# Shaping an antibody against a DUF1488 protein

The target is a DUF1488 family protein from Cupriavidus: MTALVEWTREHTCRLFPMSAEYHRSDGNQVQVSWQAEPAGSPGRCRLSAALQFDQSVIDAVYLADAAELARIGARLASVVSRRLAEDDIACLAGTALVIPVGEGLLSH

The starting binder is an antibody Fv: VH: QVQLVQSGAEVKKPGASVKVSCKAFGYTFTDDYIHWVRQAPGQGLEWVGWINPKDGDTKYAQKFQGRVTMTRDTSISTAYMELSRLRSDDTAVYYCARASEYIPGYPLDVWGQGTMVTVSS VL: DIQMTQSPSSVSASVGDRVTIACRASQDIYFLLNWYQQRPGKAPQLLIYAANKLQSGVPSRFSGSGSGTDFTLTINSLQPEDFATYYCQQGLSDSFTFGGGTKLEIK

Co-folded model of the target and the binder:
């Protein structure tokens, strides 16, 4: 469980603000939350993203060697960055942006 | 309203040191990193390093490692960059700029007016 | 270090033209690319962040696109005040790097 959070942080921390906090949550999620000052909104708000992992991805992370962890980690970064670029996460206060992370992550 | 104001132009001889100041106005100084970027006459922008005003942590570009020191004084909302053992190719305009810690990619959203440092014999 | 390559190094254009400036990263930087405008004798100013988001106060004739390694700044209907030098900068590494700049000159 801690290993999934640490691996997720290692491969995504540059895609979120420096102060982002990572938490494992129920339902195979890693939640990432931070304070933001969105350009179109006055004041700061609490934003979050929920990385929703398929069980097969979690199993692979648990069983992978270092080379495989690095490979699927780079793919995780690509998946997350695409969703952050496509969605305006600014001021989604009260709801997390859900980012599905499916078994396609594992493919070569 | 949000503003960075830098110290005035400096003329130095090779081997000397220079210390440039950057005073912040209109925001909480400790909330965001301060970057230093230089520009030689007619040339592009070159990153020098950053300081986190909250704890004083720093990072420098490798070519400046050992010659640059970045500090701050939070009581007067001021960042400093000191460059030692100056040589003629250090002649440049030196900018301070604020990097947003709340936006991925840390854009430099506020820039000081620049400080010309001329190194000549 | 992440190398940033801009092209062209300079371009001549007329008021009303559409201009496109390219920026290429030596590795995948996702969407973490910023664009700056520097008018002669002035400090740079943030123009676009996160590849395609306009900084407050920037006219809508500016747009950014791209992800990964290839990025583009587009200026639609060039105005006299747009003659400046433009720089891209990667924000993936906490050791920032800038492109070499593109000087936009009046024809």
């Amino acid at each position: 469980m801690t290993a999934l959070v640490e691996w997720t942080r290692e491969h995504t921390c540059r895609l979120f603000p420096m102060s982002a906090e990572y938490h494992r949550s129920d339902g195979n999620q890693v939640q990432v939350s931070w304070q933001a000052e969105p350009a179109g909104s006055p004041g700061r708000c609490r934003l979050s993203a929920a990385l929703q992992f398929d069980q097969s991805v979690i199993d692979a992370v648990y069983l992978a060697d270092a080379a495989e962890l690095a490979r699927i980690g780079a793919r995780l970064a690509s998946v997350v960055s695409r969703r952050l670029a496509e969605d305006d996460i600014a001021c989604l206060a009260g709801t997390a942006l859900v980012i599905p992370v499916g078994e396609g992550l594992l493919s070569h | 309203q949000v503003q960075l104001v830098q110290s005035g132009a400096e003329v130095k001889k090779p081997g000397a040191s220079v210390k440039v100041s950057c005073k912040a106005f209109g925001y909480t100084f400790t909330d965001d990193y301060i970057h230093w970027v230089r520009q030689a006459p007619g040339q592009g922008l070159e990153w020098v390093g950053w300081i986190n005003p909250k704890d004083g942590d720093t990072k420098y570009a490798q070519k400046f490692q050992g010659r640059v020191t970045m500090t701050r004084d939070t009581s007067i909302s001021t960042a400093y960059m000191e460059l030692s053992r100056l040589r003629s190719d250090d002649t440049a305009v030196y900018y301070c700029a604020r990097a947003s810690e709340y936006i991925p990619g840390y854009p430099l959203d506020v820039w000081g007016q620049g400080t010309m440092v001329t190194v000549s014999s | 270090d992440i190398q940033m390559t801009q092209s062209p190094s300079s371009v001549s254009a007329s008021v009303g033209d559409r201009v496109t400036i390219a920026c290429r990263a030596s590795q995948d930087i996702y969407f973490l690319l910023n664009w700056y405008q520097q008018r002669p004798g002035k400090a740079p100013q943030l123009l676009i962040y996160a590849a395609n988001k306009l900084q407050s106060g920037v006219p809508s004739r500016f747009s950014g696109s791209g992800s990964g390694t290839d990025f583009t700044l587009t200026i639609n209907s060039l105005q006299p005040e747009d003659f400046a030098t433009y720089y891209c900068q990667q924000g993936l590494s906490d050791s920032f790097t800038f492109g070499g700049g593109t000087k936009l000159e009046i024809k």

The site spans target residues C13 to S19, W34 to E37, R44, a helix face from A77 to L84, and nearby D88. Binder residues carry H: (heavy) or L: (light) and are numbered sequentially along each chain; target residues have no prefix. Every structure and outcome here is computed, not measured. Each mutant is compared with the parent sequence, the best design so far.

## The heavy CDR3 and neighbouring light loops

Q: H:Y106 lies against R14 and M18 and hydrogen-bonds to the F16 backbone; L:F31 covers S81, L84 and A85; L:L32 grazes R14 and L15. Is predicted binding worse after H:Y106I + L:F31S + L:L32Q?

A: Yes, far worse, with no reliable placement on the target. Losing aromatic surface may be responsible, but no single swap can be blamed.

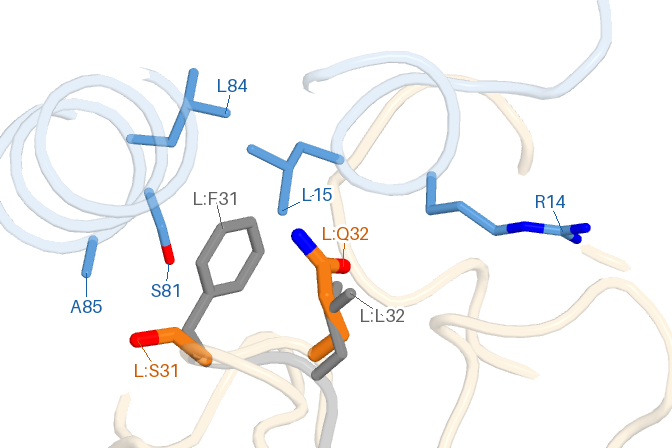
L:F31S + L:L32Q near R14, L15, S81 and L84, with old side chains gray, new ones orange and target residues blue. Dashes in these pictures mark polar contacts in a single prediction; only those that persist from model to model count as bonds in the text.

Q: H:Y102 rests on Q35, A36 and R44, hydrogen-bonding to R44. Does H:Y102S bring stronger predicted binding?

A: No, it weakens, and the pose becomes uncertain. Serine is probably too small to cover this patch.

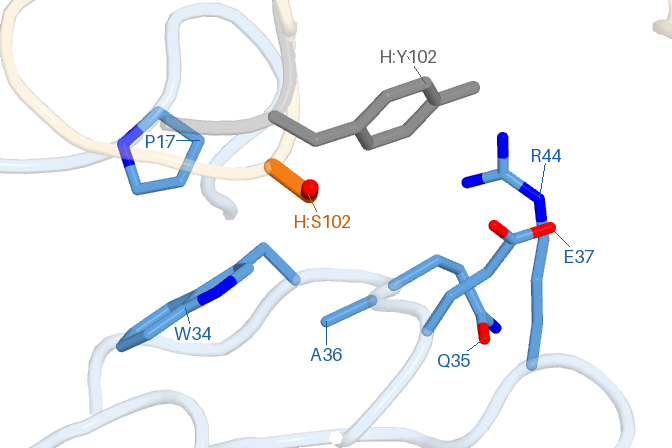
H:Y102S near Q35, A36 and R44.

Q: H:E101 only brushes P17, M18 and S19. With H:E101S, would the modelled complex be more or less stable?

A: More stable, so this becomes the parent sequence. H:S101 nestles against M18, their backbones hydrogen-bond, and L:F31 gains contact with L15. A small, uncharged side chain probably lets the backbones approach.

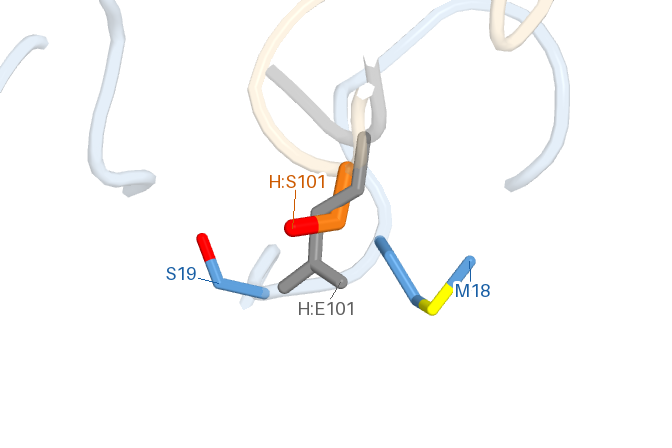
H:E101S beside M18 and S19.

Q: H:Y102 now touches Q35 and hydrogen-bonds to R44. Is the binder predicted to be worse after H:Y102I?

A: Yes, worse. Isoleucine only skims P17, Q35, E37 and R44; branching close to the backbone may keep it from settling in.

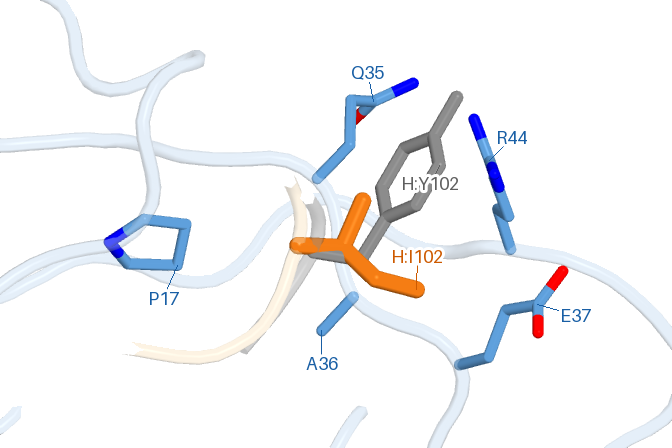
H:Y102I near P17, Q35, E37 and R44.

Q: L:D28 grazes S78, L:Y30 covers L15, A77, S78 and S81, and L:L92 holds R14 through packing and a backbone hydrogen bond. Does L:D28E + L:Y30T + L:L92M strengthen predicted binding?

A: No, it weakens greatly, leaving no dependable pose. Losing the ring against the helix is a plausible cause, though untested alone.

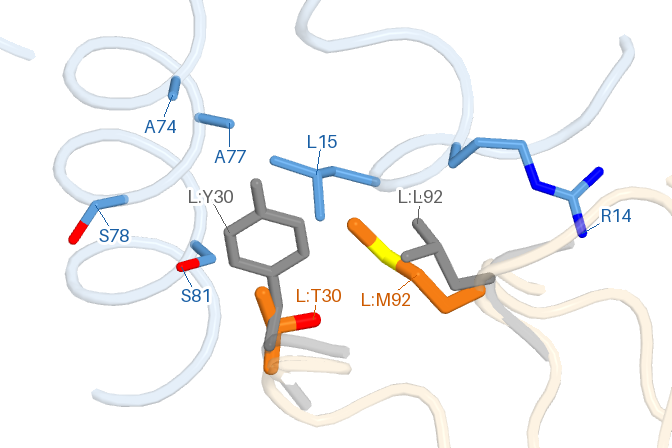
L:Y30T + L:L92M near R14, L15, A77 and S81.

Q: H:Y102 meets Q35 and R44, H:I103 brushes P17, and H:Y106 lies on R14, P17 and M18 while bonding to the F16 backbone. Would H:Y102F + H:I103V + H:Y106I make the modelled complex more or less stable?

A: About equally stable, and the parent sequence stays. H:F102 keeps Q35, H:V103 still brushes P17, and H:I106 keeps M18. H:S101 loses its M18 packing and H:P104 its L15 packing, but new hydrogen bonds between H:S101 and S19 may compensate.

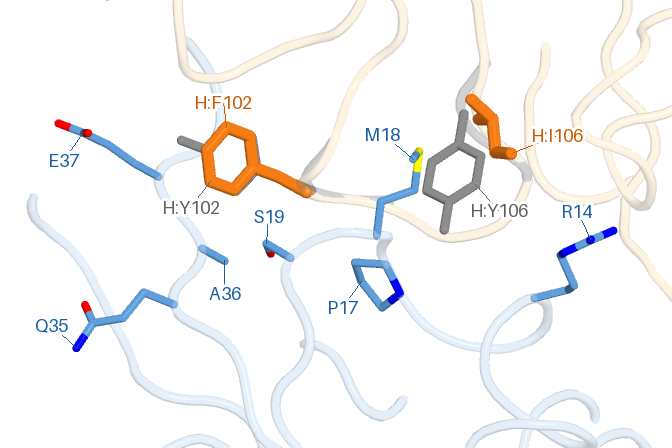
H:Y102F + H:Y106I near R14, P17, M18 and Q35.

Q: H:P104 sits against L15, F16 and P17. Is predicted binding worse after H:P104W?

A: Yes, worse. Tryptophan trades L15 for W34 and L84, and H:Y106 gains a hydrogen bond to the C13 backbone. These contacts do not explain the decline; perhaps the bulky, rigid ring strains the loop.

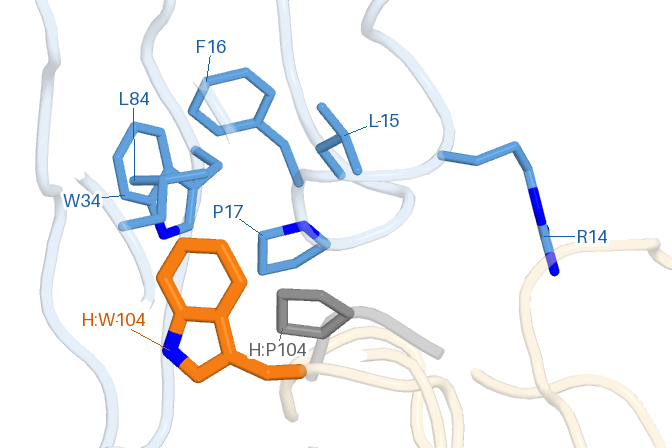
H:P104W among L15, F16, P17, W34 and L84.

## The heavy CDR1

Q: H:D31 has no persistent target contact in the parent sequence. Does H:D31E bring stronger predicted binding?

A: No, it roughly matches the parent sequence, which stays. Glutamate just reaches R44, probably too loosely for the opposite charges to help.

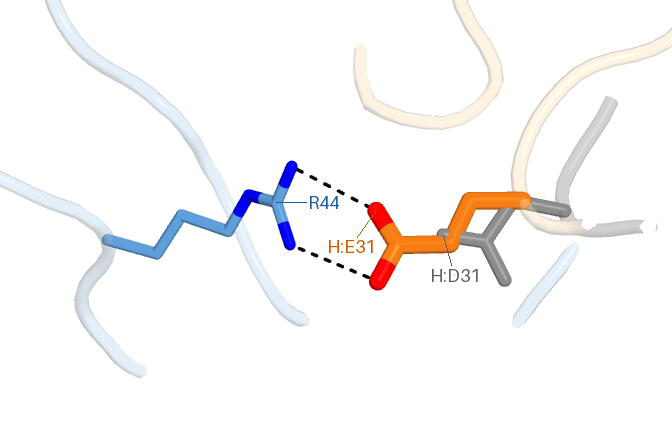
H:D31E beside R44.

Q: If H:D31W replaced that same unengaged aspartate, would the modelled complex be more or less stable?

A: Far less stable. Tryptophan leans on R44 and the binder shifts. H:W50 and H:Y106 make new contacts with M18, and L:L32 with L15, but H:S101 loses its bond and packing with M18, and H:Y102 leaves Q35. The large ring seems to displace the heavy CDR3.

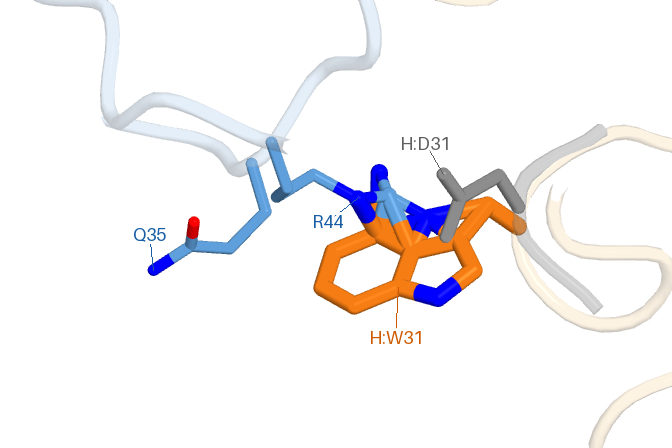
H:D31W near Q35 and R44, with the old binder overlaid on the new pose.

## Around target R14 and the helix face

Q: L:Y30 lies across L15, A77, S78 and S81. Is the binder predicted to be worse after L:Y30H?

A: No, about the same, and the swap is not kept. Histidine loses S78 but retains the rest and hydrogen-bonds to S81, suggesting that another flat ring can serve here.

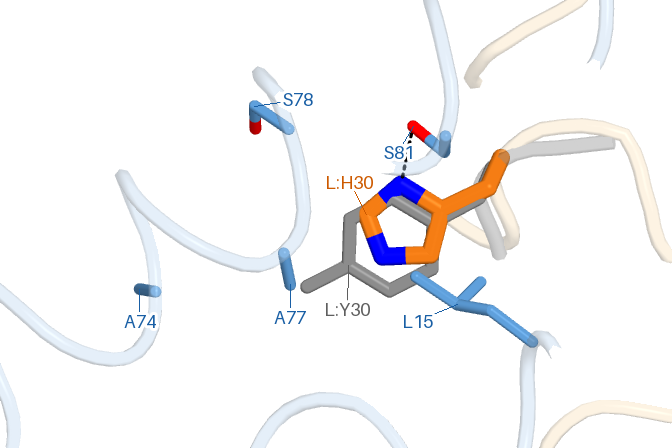
L:Y30H near L15, A77, S78 and S81.

Q: L:L32 rests against R14. Does L:L32P strengthen predicted binding?

A: No, it weakens sharply. Proline hardly reaches R14, and its constrained backbone may distort the loop carrying L:Y30 and L:F31.

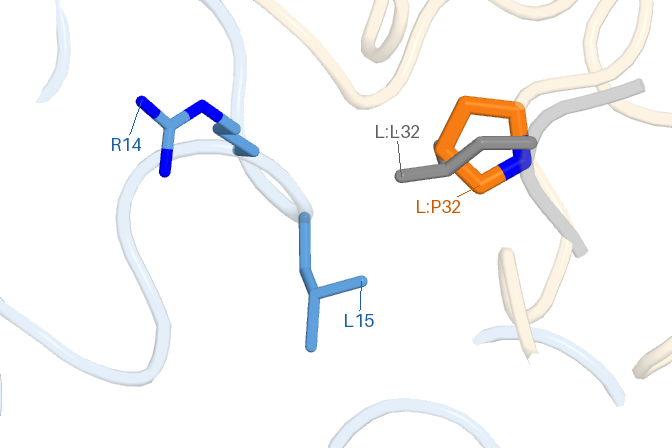
L:L32P beside R14 and L15.

Q: H:Y106 engages R14 and F16 to M18, L:F31 covers L15, S81 and L84, and L:K53 forms a salt bridge with D88. Would H:Y106H + L:F31T + L:K53H leave the modelled complex more or less stable?

A: Far less stable, with no trustworthy pose. Reduced hydrophobic surface and loss of the positive charge facing D88 could both contribute.

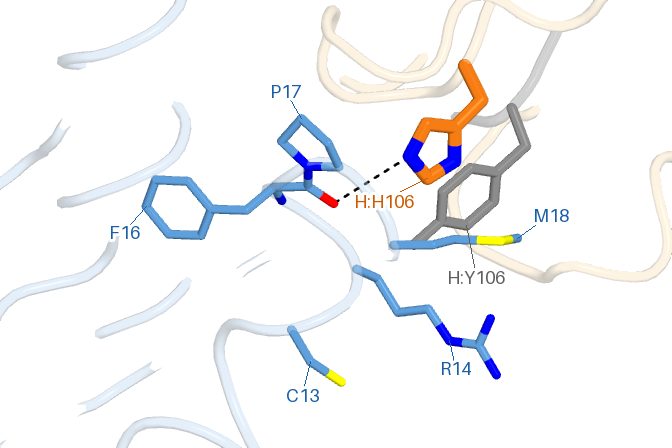
H:Y106H near R14, F16, P17 and M18.

## Target R44, the M18 loop and their surroundings

Q: H:Y102 contacts Q35 and R44, with a hydrogen bond to the latter. Is predicted binding worse after H:Y102L?

A: No, it is better, and this mutant becomes the parent sequence. Leucine fits against E37 and R44, so neither ring nor hydroxyl is required. Branching farther out than isoleucine may suit the carbon stems of these charged residues.

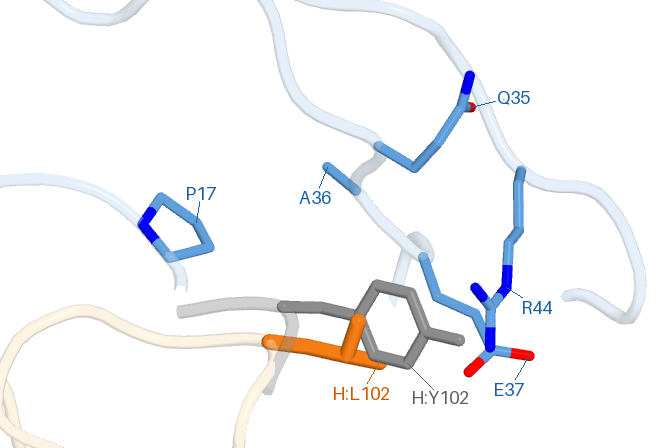
H:Y102L near Q35, E37 and R44.

Q: H:Y33 leans on M18. Does H:Y33H bring stronger predicted binding?

A: No, it is about level, so tyrosine stays. Histidine also meets M18, apparently supplying enough surface.

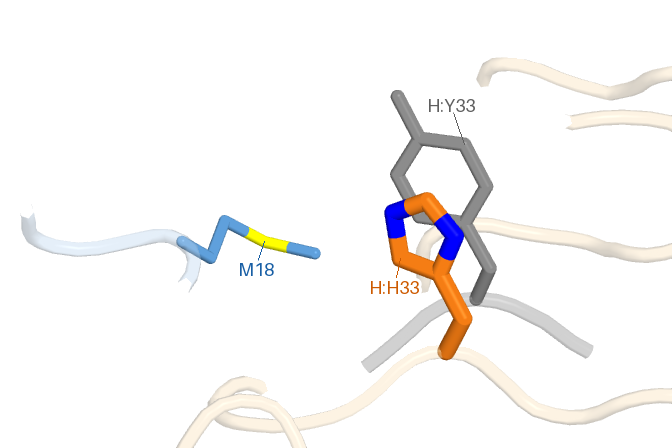
H:Y33H beside M18.

Q: H:P104 touches L15, F16 and P17, while L:L32 and L:L92 contact R14, the latter also by a backbone hydrogen bond. With H:P104S + L:L32D + L:L92W, would the modelled complex be more or less stable?

A: Much less stable, and no clear pose emerges. Polar replacements may sacrifice hydrophobic contact, or tryptophan may crowd R14; the effects cannot be separated.

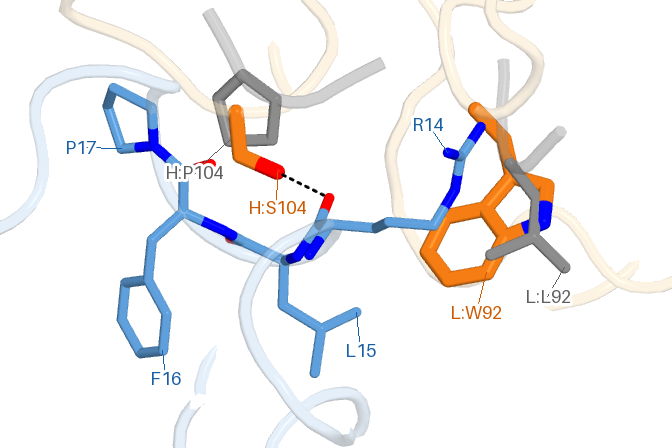
H:P104S + L:L92W near R14, L15, F16 and P17.

Q: H:I103 skims P17, H:P104 lies along L15 to P17, and L:Y30 covers L15, A77, S78 and S81. Is predicted binding worse after H:I103M + H:P104M + L:Y30F?

A: No, it is better, and all three enter the parent sequence. H:M103 still skims P17, H:M104 spans P17, W34 and L84, and L:F30 keeps L15, A77 and S81. H:S101 gains a backbone bond with S19, H:Y106 bonds to the F16 backbone, and H:L102 reaches Q35. Flexible methionine may fit at H:104 more easily than tryptophan, but the credit belongs to the set.

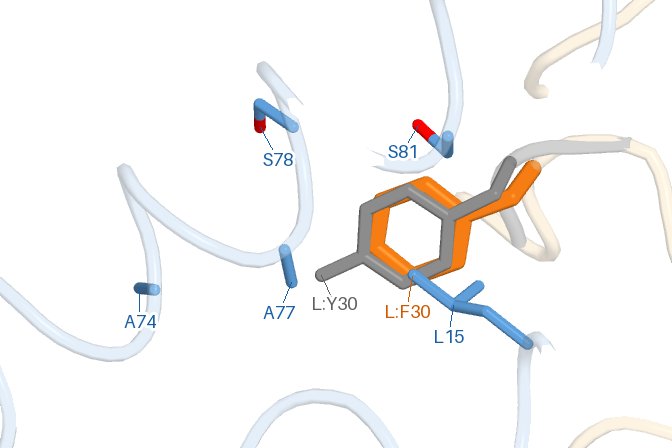
L:Y30F near L15, A77, S78 and S81.

Q: H:Y33 touches M18, the L:G91 backbone bonds to R14, and L:S93 grazes R14. Does H:Y33V + L:G91Y + L:S93D strengthen predicted binding?

A: No, it weakens. H:V33 keeps M18, the L:Y91 and L:D93 backbones bond to R14, and L:D94 forms a salt bridge with it. H:M104 gains F16 and L:L32 gains L15, while H:Y106 loses its F16 bond. With so much gained, the contacts do not readily explain the result.

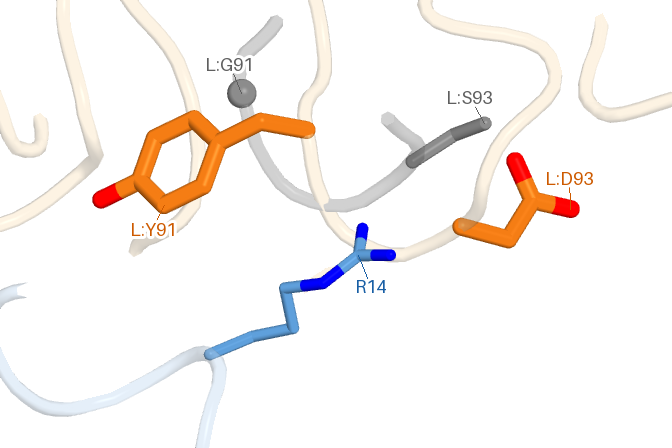
L:G91Y + L:S93D beside R14.

Q: H:Y33 still rests on M18. Would H:Y33L make the modelled complex more or less stable?

A: About equally stable, so the parent sequence stays. Leucine maintains the M18 contact, which apparently needs no ring.

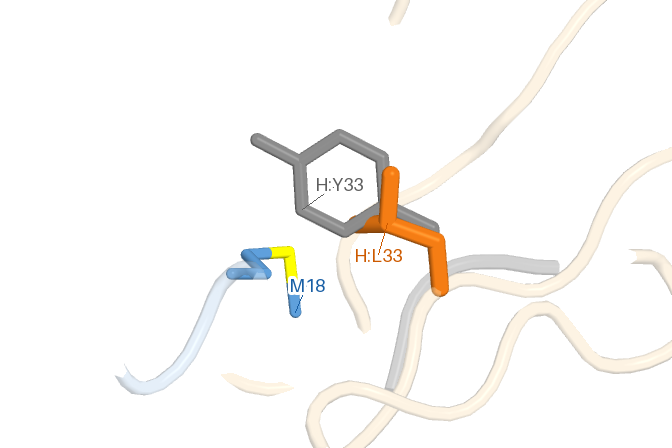
H:Y33L beside M18.

## What the target wants

The best design carries H:E101S + H:Y102L + H:I103M + H:P104M + L:Y30F and is predicted to bind far better than the start: VH: QVQLVQSGAEVKKPGASVKVSCKAFGYTFTDDYIHWVRQAPGQGLEWVGWINPKDGDTKYAQKFQGRVTMTRDTSISTAYMELSRLRSDDTAVYYCARASSLMMGYPLDVWGQGTMVTVSS VL: DIQMTQSPSSVSASVGDRVTIACRASQDIFFLLNWYQQRPGKAPQLLIYAANKLQSGVPSRFSGSGSGTDFTLTINSLQPEDFATYYCQQGLSDSFTFGGGTKLEIK

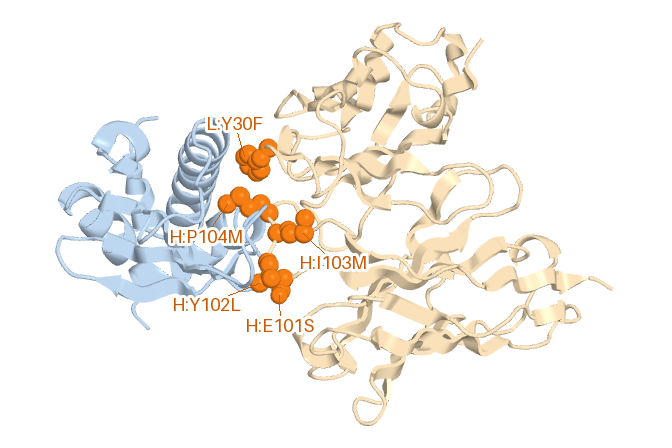
The final complex, with the target pale blue, the binder pale orange and changed side chains as orange spheres.

The predictions favor a heavy CDR3 lying close along target P17 to S19, with small serine at H:101 and leucine at H:102 against Q35, E37 and R44. Methionine at H:104 reaches W34 and L84, though it is favored only as part of a set. H:Y106 supplies packing and hydrogen bonds, yet isoleucine is tolerated there in one combination. H:33 accepts tyrosine, histidine or leucine against M18.

On the light chain, the predictions favor a ring at L:30 against L15 and the helix, and leucine at L:32 beside R14, which the L:G91 and L:L92 backbones also hold. Aromatic L:F31 and positive L:K53 look worth keeping, although neither is tested alone.

They disfavor serine or isoleucine at H:102, tryptophan at H:31 or H:104, proline at L:32, and replacing several hydrophobic contact residues with polar ones at once.